The target is gluconokinase from Verrucomicrobiota.

Target sequence: MIIILMGVCGSGKSTVGRKLSERLNFKFIEGDSFHSDENIKKMSSGSPLTESDREPWLKTIRNEIDKNLSNDKNSVITCSALSKKSREILGIERCEVKLIYLHAKYSVLAGRLGRRKNHFMPSGLLESQFKALEEPGEKEAIYVDVDRNVSKIIGQIIKEI

Starting binder: SKEEKLKKKAEKILDDQMEKAEKAFLKENKKFEKVIKKLKKKGSKKAKKLLKKVEKAQTKLQRKFVKTQMDLMMKLFFMSGGEFDEFLKNQ

A model of the two together, with the target as the first chain:
């Protein structure tokens, strides 16, 4: 089983992913670790990635998913996966792949980010992520509201997977 | 409310930590950019070999910075009322 945690920046993918993987005794894989050096350089300068920047990154994550499935390895993988195209590249339609959508209201995340003035995560980046976000259908993903205690989030995921 | 005051205080500390980390990163990354520029200008076999080593070190710095900022943002976004109090006690 492959669990993909999706959501916008600041939705808590890594925190939920680490705790979920520990609870399930699954391997934890941060999708951001597969970014190319060029993508990391761009991100470190405060520039958002384009779709063409993300496509090779998503294909690398897809290859990791396929490798784990062929080796019967269970894992939890974090990836923003904001667009329908991104999710198609990852191959979420497969029954061995469970998509978890860490849902946060724009107002909640905008309030958390809008007080920030550093170059790494300007408020305009959140807006661009919500513009890119094509929410998955309710049959495609388990919807999890992140405005809750992490232990309740983990409990819901375990119950519904 | 008490929870709202604790939240604002914790958010201020985290924001200051992110800003300090960004300033430190920009300073160190600028040093790498200067060295890389000089090595690219030389173009010798020895300079090209050293350039790869320096670029790898710069990338390690950049990856660490990106991870640090993501971790700090997650603390900012996932803390609840009880966690704000514990966070502030540990500062």
């Amino acid at each position: 089983m492959i669990i993909i945690l999706m959501g916008v920046c600041g939705s808590g993918k890594s925190t939920v992913g680490r705790k979920l993987s520990e609870r399930l005794n699954f391997k934890f894989i941060e999708g951001d670790s597969f970014h190319s050096d060029e993508n990391i350089k761009k991100m470190s300068s405060g520039s958002p990635l384009t779709e063409s920047d993300r496509e090779p990154w998503l294909k690398t994550i897809r290859n990791e998913i396929d490798k784990n499935l062929s080796n019967d390895k269970n894992s939890v993988i974090t990836c923003s996966a904001l667009s329908k195209k991104s999710r198609e590249i990852l191959g979420i339609e497969r029954c061995e792949v469970k998509l978890i959508y860490l849902h946060a209201k724009y107002s909640v995340l905008a309030g958390r980010l809008g007080r920030r003035k550093n170059h790494f995560m300007p408020s305009g980046l959140l807006e661009s992520q919500f513009k890119a976000l094509e929410e998955p259908g309710e049959k495609e993903a388990i919807y999890v509201d992140v405005d809750r205690n992490v232990s309740k989030i983990i409990g819901q995921i375990i119950k519904e997977i | 409310s008490k929870e709202e005051k604790l939240k604002k205080k914790a958010e201020k500390i985290l924001d200051d930590q992110m800003e300090k980390a960004e300033k430190a990163f920009l300073k160190e990354n600028k040093k790498f950019e200067k060295v890389i520029k000089k090595l690219k200008k030389k173009g010798s076999k020895k300079a090209k070999k050293l350039l790869k080593k320096v670029e790898k070190a710069q990338t390690k710095l950049q990856r660490k910075f990106v991870k640090t900022q993501m971790d700090l943002m997650m603390k900012l976004f996932f803390m609840s009322g009880g966690e704000f109090d514990e966070f502030l006690k540990n500062q």

Every structure and outcome here comes from computational prediction, with no lab measurement behind it.

## Design 1: F78K

F78K puts a lysine in place of a phenylalanine on binder helix 2. The starting binder has no reliable placement on the target, so its contacts are unknown. According to the prediction, F78K makes the binder worse at holding the target. The variant cannot be placed either, leaving the cause open.

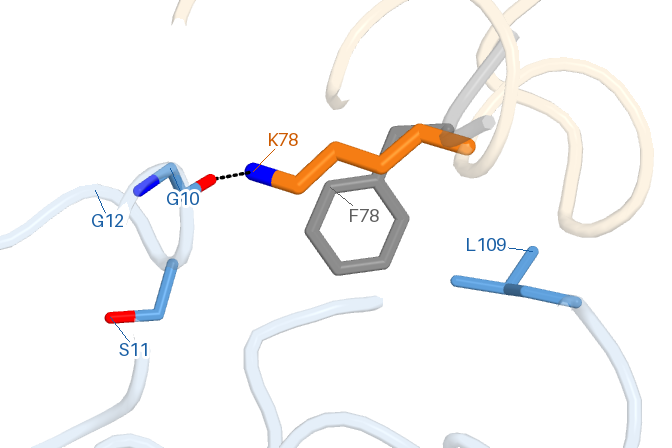
F78K near target G10, S11, G12 and L109, with the old binder overlaid on the new pose, the old side chain gray, the new one orange and target residues blue. These views use one predicted model apiece and draw its polar contacts as dashes; the description keeps to bonds found in a majority of the models.

## Design 2: D15N/L76M/F77L

D15N removes a charge on helix 1, while L76M/F77L swaps hydrophobic side chains on helix 2. This variant's predicted engagement with the target likely remains steady. Its placement is still uncertain, and the starting binder stays the baseline.

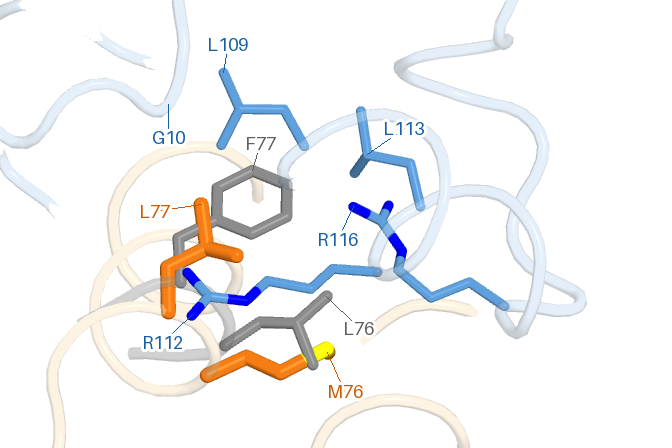
L76M and F77L with target G10, L109, R112, L113 and R116.

## Design 3: F77Y

F77Y adds a hydroxyl to the binder's ring. Its predicted effect on binding is a probable impairment. The position may disfavor a polar tip, but there are no dependable contacts to support that.

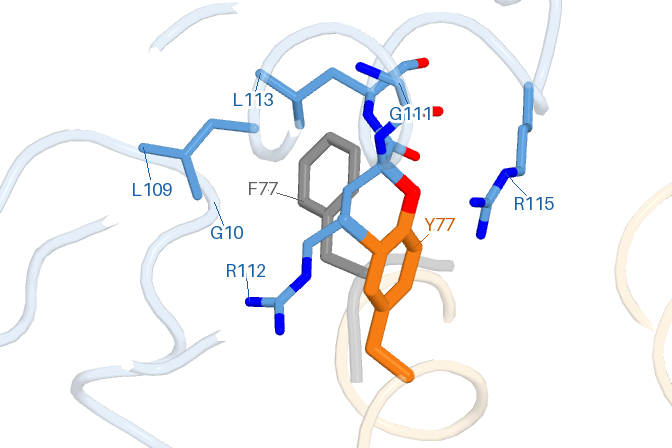
F77Y with target G10, L109, R112 and L113.

## Design 4: R63D

R63D turns a long, positive side chain on helix 2 into a short, negative one. Predicted binding worsens. Either charge or reach could matter, and the pose is too uncertain to tell.

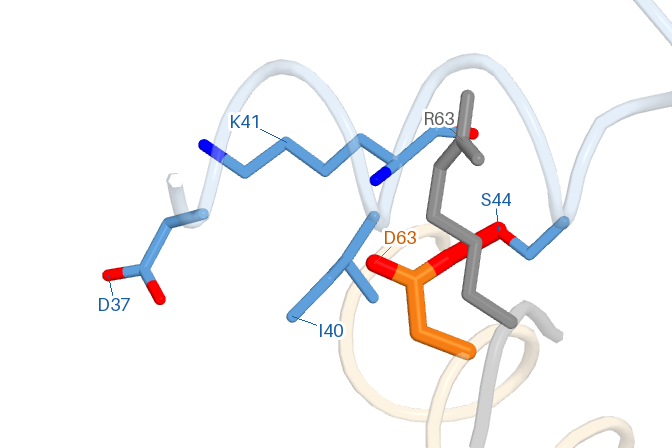
R63D near target D37, I40, K41 and S44, with the old binder overlaid on the new pose.

## Design 5: F65S

F65S trades a helix 2 ring for a small polar group. The prediction has the binder holding the target less well. Serine offers less packing surface and favors helices less, though no trustworthy pose backs either explanation.

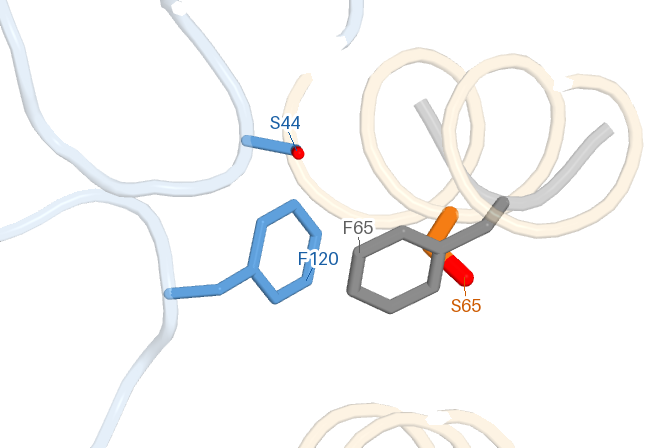
F65S with target S44 and F120.

## Design 6: M70D

M70D, again made on the starting binder, replaces a helix 2 methionine with aspartate. The variant's modelled engagement with the target likely intensifies, and it becomes the baseline. The binder now takes a defined position, with D70 hydrogen bonding to target S14. That bond may help locate the helix, despite the nearby negative charge of target E30.

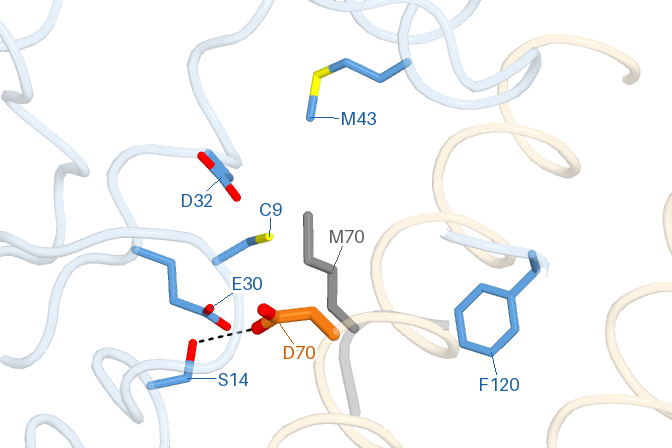
M70D with target C9, S14, E30 and D32.

## Design 7: Q69M

Q69M replaces a glutamine that rests against target F120. The predicted effect is a probable wash. M69 only grazes target R116, and binder D70 no longer sits near target E30. Lost packing and eased repulsion may cancel, and the change is not kept.

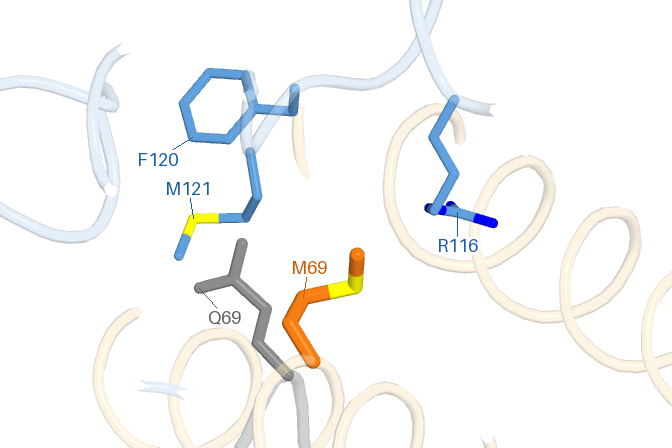
Q69M with target R116, F120 and M121.

## Design 8: Q69F

Q69F puts a ring in place of the same glutamine beside target F120. Computed binding worsens, and the binder's placement becomes uncertain. Since glutamine and methionine are both tolerated, this site may need a slim, flexible side chain.

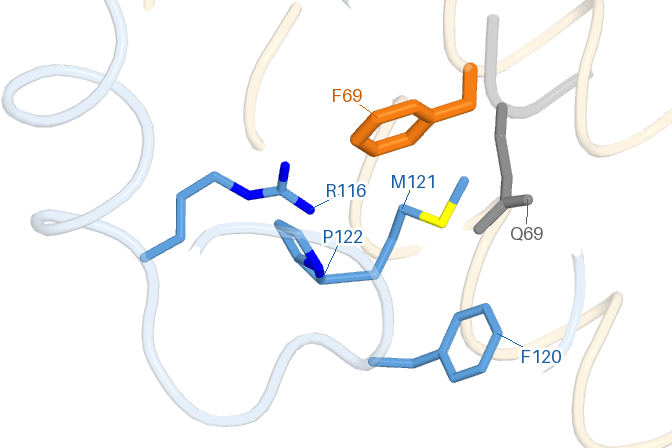
Q69F with target R116, F120, M121 and P122.

## Design 9: E22L/R63Q/L76K

In the baseline, binder E22 lies against target F120, and L76 brushes target R112 and R116. Binder R63 forms a salt bridge with target D37, hydrogen bonds to the H35 backbone and leans on I40. According to the prediction, E22L/R63Q/L76K makes the binder far worse at holding the target. No defined pose survives. Losing the salt bridge is a plausible cause, but the three changes cannot be separated.

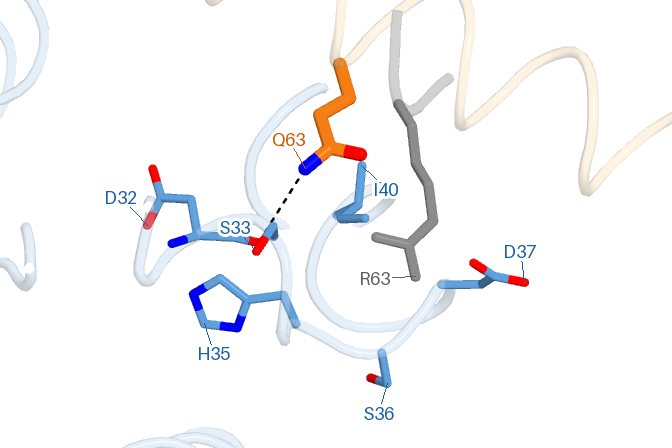
R63Q with target H35, S36, D37 and I40.

## Design 10: L76H/F77D/F78H

Binder L76 makes only light contact, while F77 nestles against target G10, L109, R112 and L113. Binder F78 meets target S11, G12, V16, V146 and V150. With L76H/F77D/F78H, predicted engagement likely fades sharply. The binder again has no reliable position, perhaps because polar groups are costly to bury against this largely nonpolar surface. M70D remains the baseline.

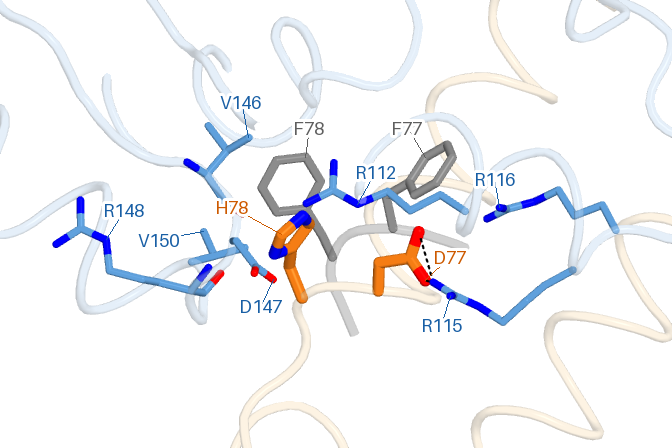
F77D and F78H with target R112, R116, V146 and V150.

## Design 11: M74F

M74F replaces a methionine lying over target G10, G12 and T15. The prediction is a probable large improvement, and M70D/M74F becomes the baseline. F74 keeps those neighbors and adds target S11 and V150. Binder D70 gains a hydrogen bond to the target G10 backbone and is no longer close to E30, while binder F65 and F78 reach target S44 and A104, respectively. A flat ring probably suits this loop because its glycines leave the backbone exposed.

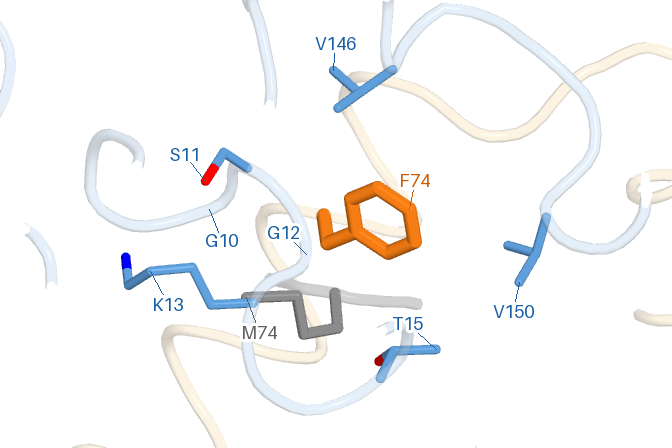
M74F with target G10, S11, G12, T15 and V150.

## Design 12: E19A

E19A trims a helix 1 glutamate that just reaches target N118. Predicted binding holds. A19 is similarly peripheral, and a new salt bridge between binder D71 and target R18 brings no evident gain. The baseline keeps E19.

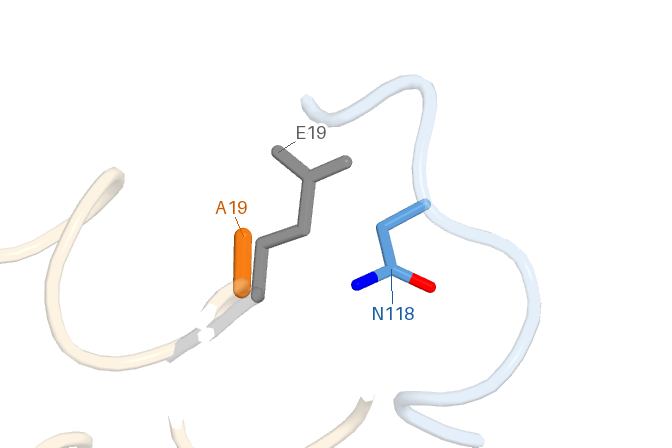
E19A with target N118.

## Design 13: E19N

E19N puts a neutral amide at the same spot near target N118. According to the prediction, the binder is no better or worse at holding the target. N19 hydrogen bonds to target R116, but a bond at the rim may do little more than replace one with water. The baseline is unchanged.

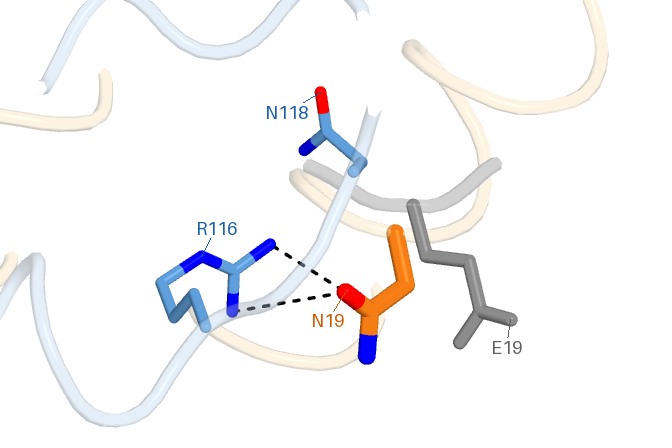
E19N with target R116 and N118.

## Design 14: S80Y

S80Y enlarges a serine in faint contact with target N149. The variant's computed engagement likely remains steady. Y80 hydrogen bonds to the side chain and backbone of target D147 and lies against R148, while binder E83 loses contact with target N149. The trade may be roughly even, and S80 stays.

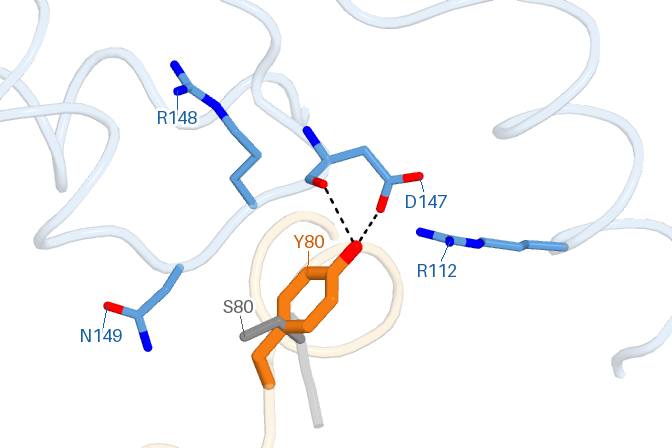
S80Y with target R112, D147, R148 and N149.

## Design 15: Q69M/M73L/E83H

Binder Q69 now only skims target F120 and M121, and M73 sits against target C9, G10 and M121. In a binder loop, E83 touches target N149 and hydrogen bonds to the V150 backbone. For Q69M/M73L/E83H, the prediction is a probable improvement, and all three join the baseline.

The pose shifts. M69 meets target P122, L73 contacts target C9, G10 and L126, and H83 bonds to the target D147 backbone. On helix 1, D15 gains a salt bridge with target R112, and E22 and L26 settle against target M121. Binder K67 loses its salt bridge with target E30. The gain may come from this overall reseating, and no single change can take the credit.

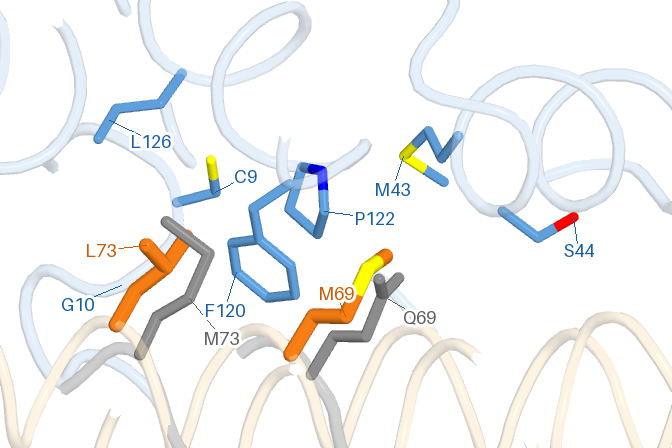
Q69M and M73L with target C9, G10, F120, P122 and L126.

## Design 16: F65Y

F65Y adds a hydroxyl to a ring resting on target S44. Binding is expected to hold. Y65 keeps the same contact, suggesting that the ring matters and the hydroxyl adds little. The baseline retains F65.

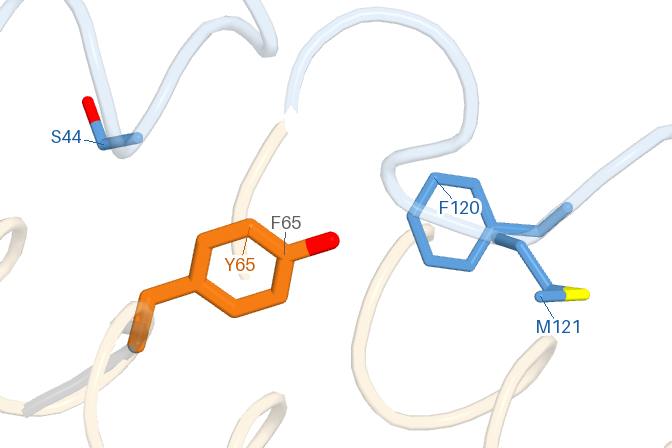
F65Y with target S44, F120 and M121.

## Design 17: E22N/F25Y/F77V

Binder E22 touches target F120 and M121 and hydrogen bonds to the M121 backbone, while binder F25 rests on target S44. F77 is surrounded by target G10, A104, V108, L126, F130 and V146. With E22N/F25Y/F77V, modelled engagement likely fades substantially, so the baseline stands.

N22 makes no lasting contact, Y25 hydrogen bonds to target S44, and V77 meets target L109, V146 and D147. Asparagine may be too short to reach and valine too small for the pocket, though neither change is tested alone.

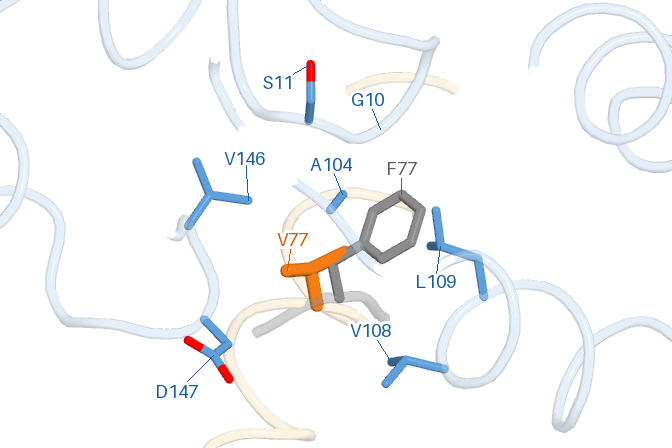
F77V with target G10, A104, V108, L109, V146 and D147.

## What the predictions favor

The best design carries Q69M/M70D/M73L/M74F/E83H and is predicted to bind far better than the start, with a confidently modelled interface.

Final binder: SKEEKLKKKAEKILDDQMEKAEKAFLKENKKFEKVIKKLKKKGSKKAKKLLKKVEKAQTKLQRKFVKTMDDLLFKLFFMSGGHFDEFLKNQ

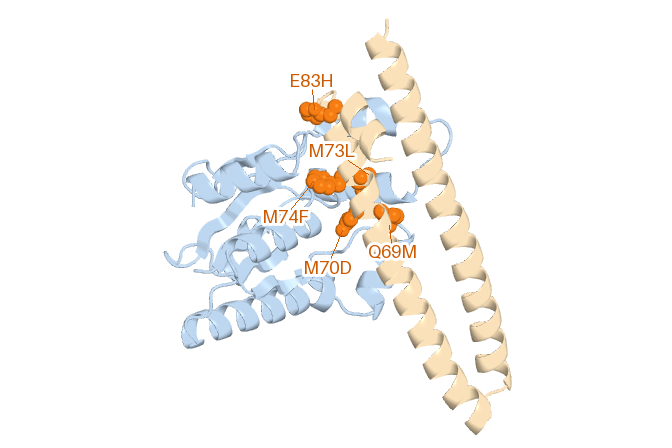
The final complex, with the target pale blue, the binder pale orange and side chains that differ from the start as orange spheres.

The predictions favor a helix laid along the target's glycine-rich loop, C9 to G12. The clearest evidence is for aspartate at binder position 70, which accepts a backbone hydrogen bond, and phenylalanine at 74, which covers the loop. Each helps as a single change.

Nearby, they favor sizeable nonpolar side chains at binder 77 and 78, with F77 filling the pocket around target V108, L126 and F130. Further along, the best design has arginine at 63 paired with target D37, an aromatic ring at 65 and a flexible side chain at 69. Binder L73, H83 and E22 have support only from combined changes, while positions 19 and 80 tolerate the substitutions tried.

The changes to avoid are charged or polar replacements at binder 77 and 78, an acid at 63, serine at 65 and phenylalanine at 69. Shortening 22 or shrinking 77 to valine is also suspect, and extra hydrogen bonds at the rim bring no predicted gain on their own.